# Changing a nanobody against ribonuclease VapC

The target is ribonuclease VapC from Truepera sp.

Target sequence: MPKRYLLDTDLLIAAFRVNRKAVSFMAGLTGDQLVCSTVTYIEVAAGEFRRDPRRDQTLRDMFQGFTLVPLSEEIAKRAGREVVRIGSAVAKLRSGDLAIGATALVERRTLVTRNVKHFALIPGLKIEDWSE

Starting nanobody, numbered sequentially along its chain: QVQLVESGGGLVQPGGSLRLSCAASGFTFDIDHMGWYRQAPGKQRELVARFYFRGSTDYADSVKGRFTISGDNAKNTVYLQMNSLKPEDTAVYYCNAVFLRLGDDPLAFFYWGQGTQVTVSS

Every structure and effect on binding described here is a computed estimate, and none has been measured.

## Step 1: R101→Y and D105→E

Should R101→Y with D105→E be avoided?

Yes, predicted binding drops, and the starting design remains the running best. Binder R101 hydrogen-bonds to target T58, whereas Y101 finds no lasting partner. Binder D105 forms salt bridges with target R51 and R55, but the longer E105 keeps only the bridge to R51. Either loss could be responsible.

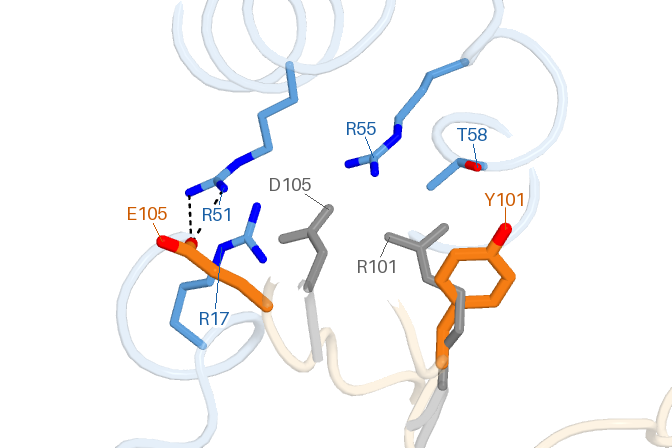
D105→E and R101→Y near target R17, R51, R55 and T58, with old side chains gray, new ones orange and target residues blue. In every panel, a dashed line is a polar contact in that particular model; the description keeps to bonds found in a majority of the models.

## Step 2: F110→S

What is the net effect on binding when the running best takes F110→S?

A large predicted loss, so the change is dropped. Binder F110, in the CDR3 loop, rests against target A15, F16, V23 and M26. With serine, the binder can no longer be placed reliably on the target. A small polar side chain presumably cannot cover this hydrophobic patch.

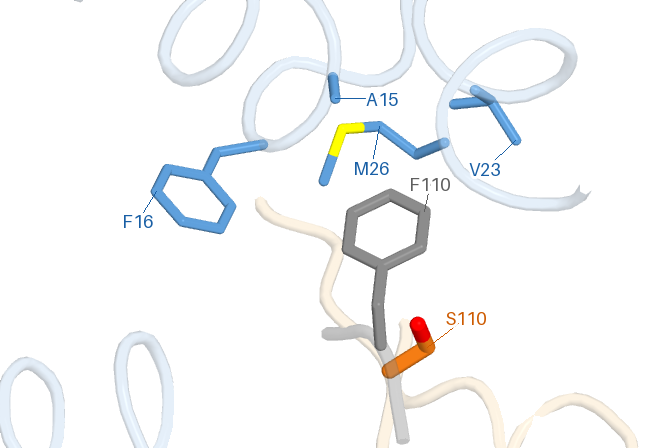
F110→S beside target A15, F16, V23 and M26.

## Step 3: F29→Y and D58→K

Would you expect F29→Y with D58→K to loosen the binder's hold?

No, the modelled hold tightens, and both changes enter the running best. In CDR1, binder F29 only grazes target D61, while tyrosine, with its added hydroxyl, lies against it and forms a hydrogen bond. Binder Y37 also gains a hydrogen bond to the backbone of target A27. Binder position 58 has no persistent contact before or after, so tyrosine offers the more visible explanation, though the two changes are not separated.

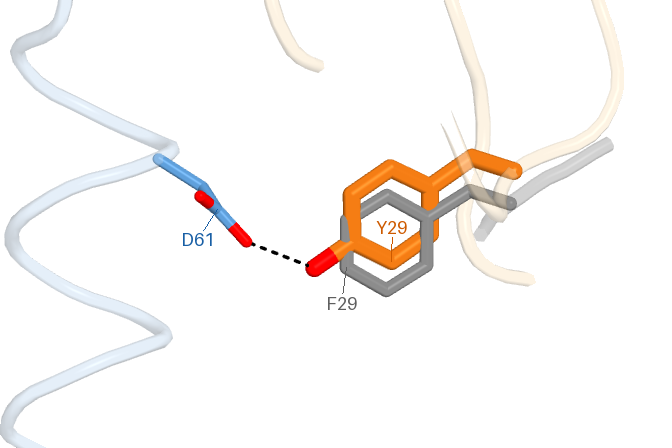
F29→Y beside target D61.

## Step 4: R101→F

Would the R101→F variant be a stronger or a weaker candidate for binding?

Weaker, the prediction suggests, and it is set aside. Binder R101 sits near the like charges of target R17 and R55, so removing it might look helpful. But phenylalanine gives up the hydrogen bond to target T58 and settles against nothing, and binder D105 loses its bridge to target R55. As in step 1, these polar contacts seem to outweigh any repulsion.

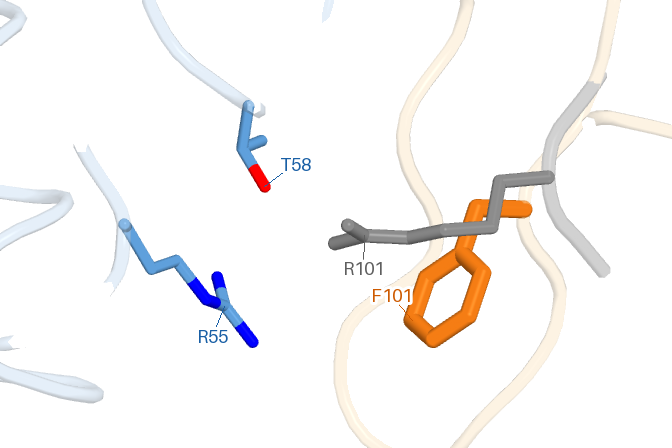
R101→F near target R55 and T58.

## Step 5: D105→L and P106→F

What's the likely effect of D105→L with P106→F?

A large loss of binding is predicted, and neither change stays. In the running best, binder D105 forms salt bridges with target R17, R51 and R55, and the backbone of binder P106 hydrogen-bonds to that same R17. The variant has no dependable bound arrangement. Removing an acid from among arginines is a plausible cause, although the bulky phenylalanine may contribute.

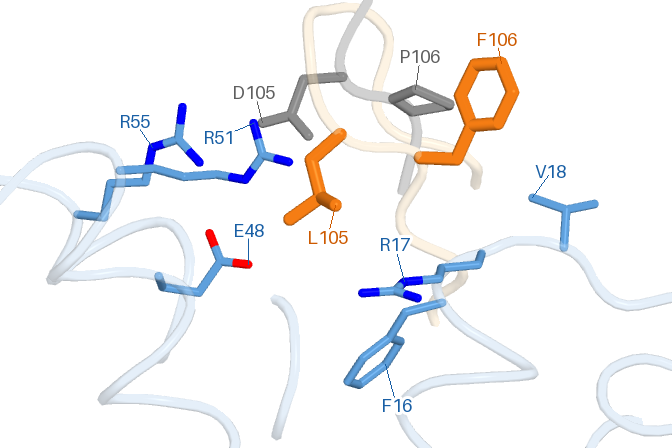
D105→L and P106→F among target F16, R17, V18, E48, R51 and R55.

## Step 6: P106→W

Is P106→W tolerated without loss of affinity?

No, computed affinity falls, so proline stays. Binder W106 keeps the backbone hydrogen bond to target R17 and adds contact with target V18, but binder D105 now lies near the like charge of target E48. The large ring may shift the loop unfavorably, at a cost its extra contact does not repay.

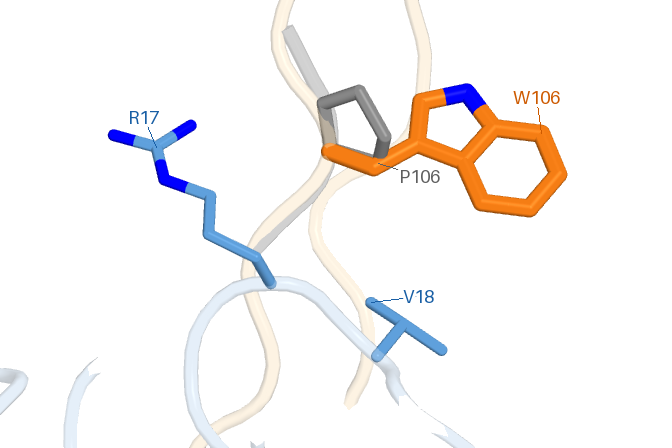
P106→W beside target R17 and V18.

## Step 7: R50→I and L107→F

Is R50→I with L107→F a combination to avoid?

Yes, predicted binding drops sharply, and the running best stands. Binder R50, in CDR2, only brushes target A27, whereas binder L107 nestles against target F16, R17 and M62. No trustworthy complex emerges for the variant. Phenylalanine may fit poorly in leucine's space, but a cost from R50→I cannot be excluded.

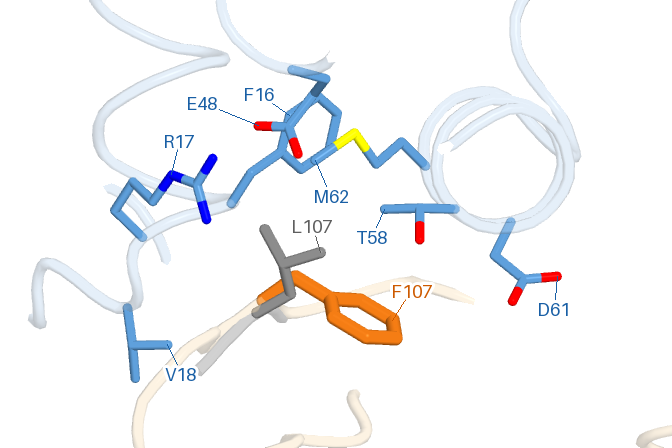
L107→F among target residues including F16, R17 and M62.

## Step 8: A108→T and Y111→V

What is the net effect on binding of adding A108→T and Y111→V?

A net loss in the prediction, so both are discarded. Binder T108 retains the backbone-to-backbone hydrogen bond with target F16 and reaches target V18. Binder V111 still meets target Q64 but lacks tyrosine's hydrogen bond to the backbone of target D61. Between them, binder F110 loses contact with target A15, suggesting that one or both of these branched side chains disturb how the loop sits.

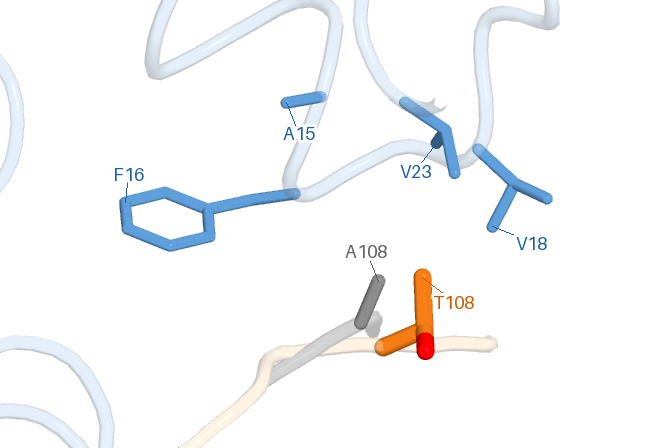
A108→T near target A15, F16, V18 and V23.

## Step 9: Y29→F and A108→H

Would you expect Y29→F with A108→H to loosen the hold on the target?

Yes, the modelled hold loosens greatly, and neither is kept. Y29→F removes the hydroxyl available to bond with target D61, and histidine adds bulk where the binder's backbone pairs with that of target F16. The variant's placement is too uncertain to show contacts. Since the starting design forms a complex with F29, suspicion falls mainly on histidine, without proof.

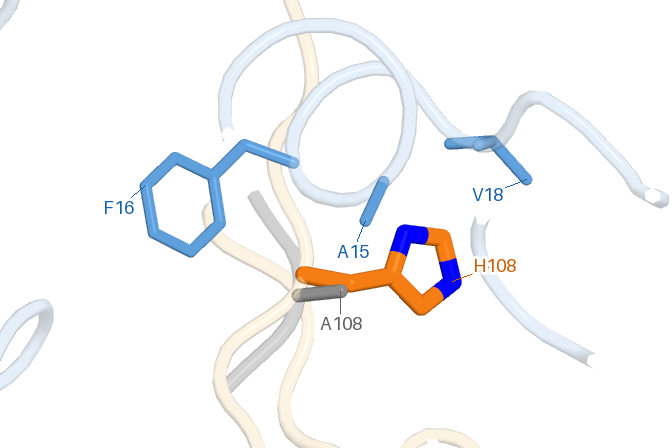
A108→H near target A15, F16 and V18.

## Step 10: L100→T and Y111→R

Would L100→T with Y111→R make a stronger or a weaker candidate?

Neither; predicted binding is about the same, and the running best is retained. Binder T100 keeps only a trace of leucine's contact with target V18. Binder R111 preserves the hydrogen bond to the backbone of target D61 and the contact with target Q64, to which it also hydrogen-bonds. Both positions may be tolerant, or a gain may offset a loss.

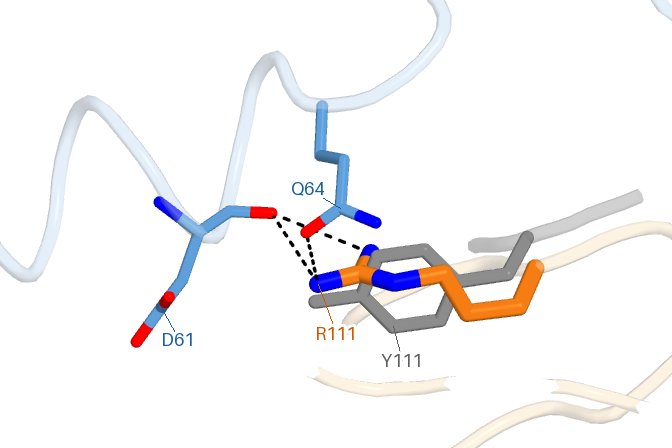
Y111→R beside target D61 and Q64.

## Step 11: D30→T and H33→F

What are D30→T and H33→F likely to do together?

A gain in binding is predicted, and both join the running best. Binder H33 scarcely reaches target V23 and A27, whereas F33 presses against both, and binder V98 also gains contact with that valine. Binder position 30 has no stable contact in either form. Better coverage of a nonpolar helix face is a reasonable explanation, though H33→F is not tested alone.

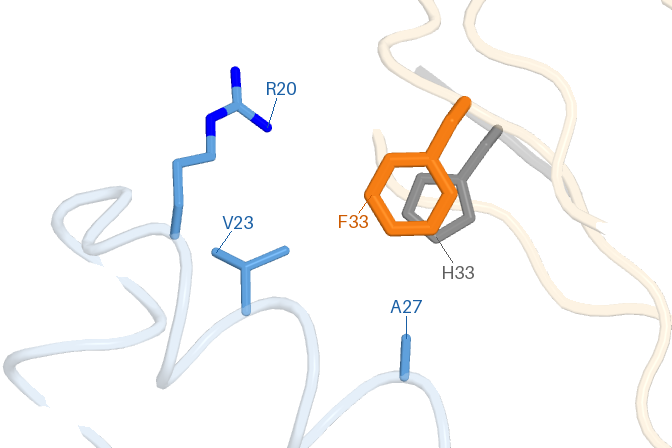
H33→F near target R20, V23 and A27.

## Step 12: F99→L and D104→P

Are F99→L and D104→P tolerated without loss of affinity?

Yes, and computed affinity even improves, making this the running best. Neither binder position holds a lasting target contact before or after, so direct contacts do not explain the gain. Elsewhere, binder Y111 recovers a hydrogen bond to the backbone of target D61, lost in step 11, and binder Q1 meets target Q64. Proline might stiffen CDR3 in a useful shape, but that is conjecture.

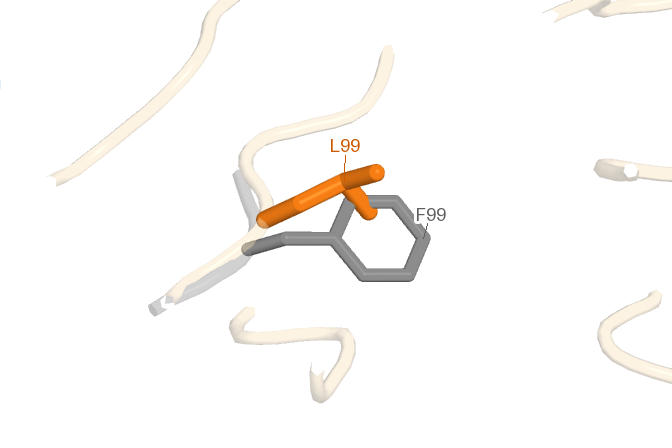
F99→L, with no target residue near enough to be drawn.

## Step 13: Y29→E and P106→S

Should Y29→E with P106→S be avoided?

Not necessarily; the pair is predicted to be about neutral, though it is not carried forward. Binder E29 loses tyrosine's contacts with target D61, unsurprising for an acid near another acid. Meanwhile, binder P106, which by now only skims the target, gives way to a serine whose backbone hydrogen-bonds to target R17, as does that of binder D105. The losses and gains may cancel.

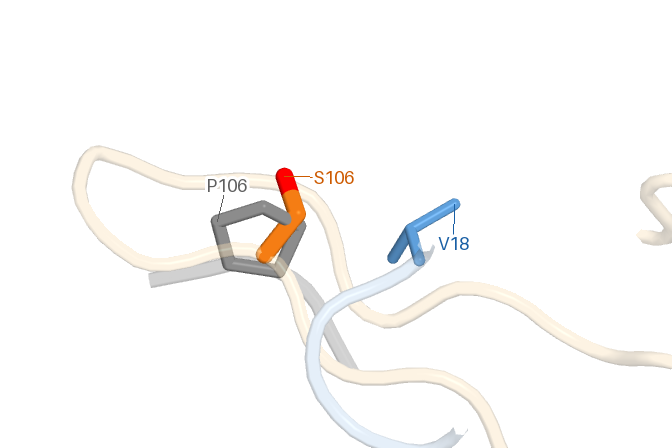
P106→S beside target V18.

## Step 14: D32→E and F110→I

What is the net effect on binding when the running best takes D32→E and F110→I?

A large computed loss, so both are dropped. Binder I110 still touches target V23 and M26 but no longer reaches target A15 and F16. Binder E32 loses aspartate's marginal contact with target R20. Read alongside step 2, this suggests that the patch needs the breadth of the phenyl ring as well as its hydrophobicity, although D32→E may share the blame.

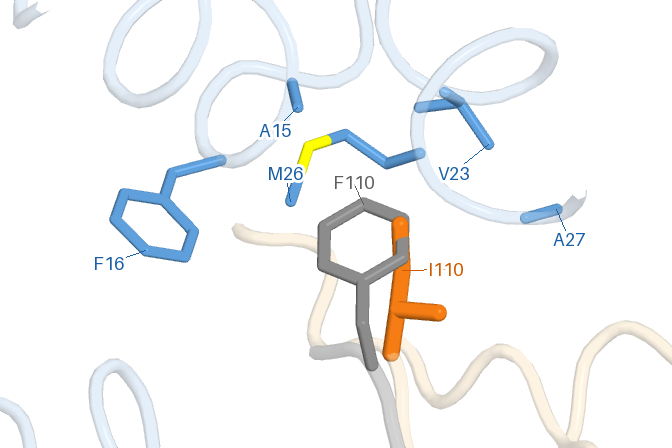
F110→I among target A15, F16, V23, M26 and A27.

## Step 15: A108→K

Would you expect A108→K to weaken the binder's grip?

Yes, the predicted grip weakens severely, and alanine stays. Binder A108 pairs backbone to backbone with target F16, and with lysine no convincing bound arrangement is found. So close an approach probably leaves little room for a long, charged side chain. The losses in the threonine and histidine variants fit that reading.

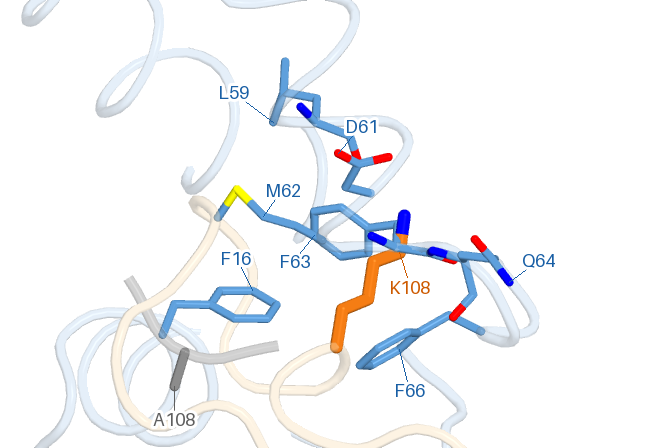
A108→K laid onto the earlier design's pose, near target residues including F16, D61, M62 and Q64.

## Step 16: N96→I

Would the N96→I variant be a stronger or a weaker candidate?

Stronger, by prediction, and it becomes the running best. Binder N96 hydrogen-bonds to the backbone of target A27, which isoleucine hardly touches, so the local contacts do not explain the result. Elsewhere, binder G42 pairs its backbone with that of target M1, binder Q44 meets target P2, and binder R50 hydrogen-bonds to target S24, while binder Q1 and V2 lose contacts with target Q64. The nanobody may be settling into a somewhat different position.

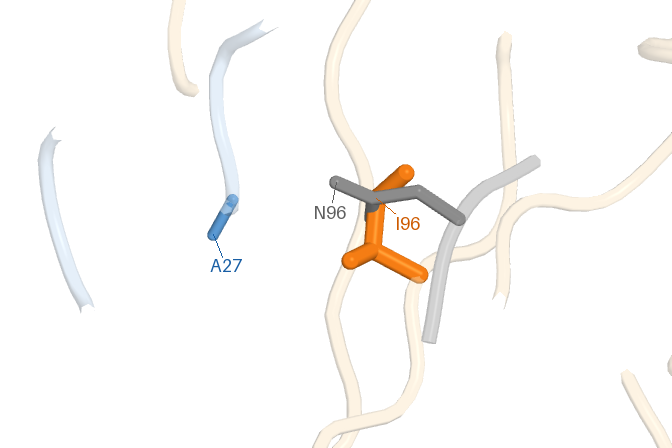
N96→I beside target A27.

## The resulting design

The overall best design comes from step 16 and carries F29→Y, D30→T, H33→F, D58→K, N96→I, F99→L and D104→P. It is predicted to bind far better than the start, and its interface is modelled with confidence.

Final sequence: QVQLVESGGGLVQPGGSLRLSCAASGFTYTIDFMGWYRQAPGKQRELVARFYFRGSTKYADSVKGRFTISGDNAKNTVYLQMNSLKPEDTAVYYCIAVLLRLGPDPLAFFYWGQGTQVTVSS

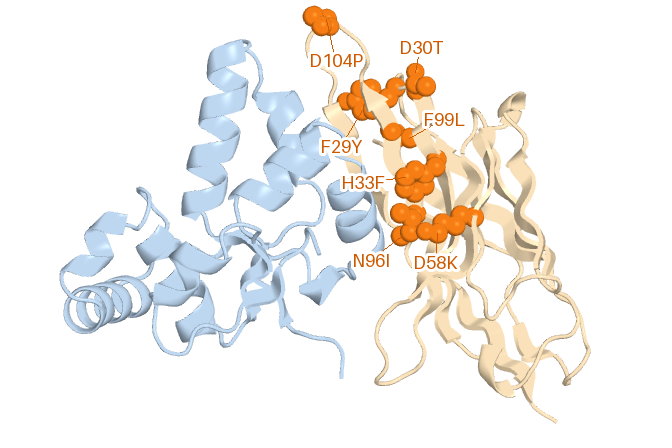
The whole final complex, with the target pale blue, the binder pale orange and side chains that differ from the start as orange spheres.

## What this target wants from a binder

The predictions favor a CDR3 with a closely fitted hydrophobic core. Binder F110 spans target A15, F16, V23 and M26, binder L107 and F109 lie against target M62, and a small A108 accompanies the backbone pairing with target F16. Beside this core they favor polar partners: binder D105 facing target R51 and R55, and binder R101 reaching target T58.

Binder Y37, R45 and W112 extend the interface onto the framework, meeting the target around A27 to T30. The favored designs also place a nonpolar ring at binder position 33, over target V23 and A27. Binder positions 29, 100, 106 and 111 appear to allow some variation, though the evidence comes from paired changes.

The predictions disfavor replacing binder F110 with serine or isoleucine, enlarging A108, or putting an aromatic ring at 101 or 106. On the evidence of paired changes, binder D105 and L107 are also best left as they are.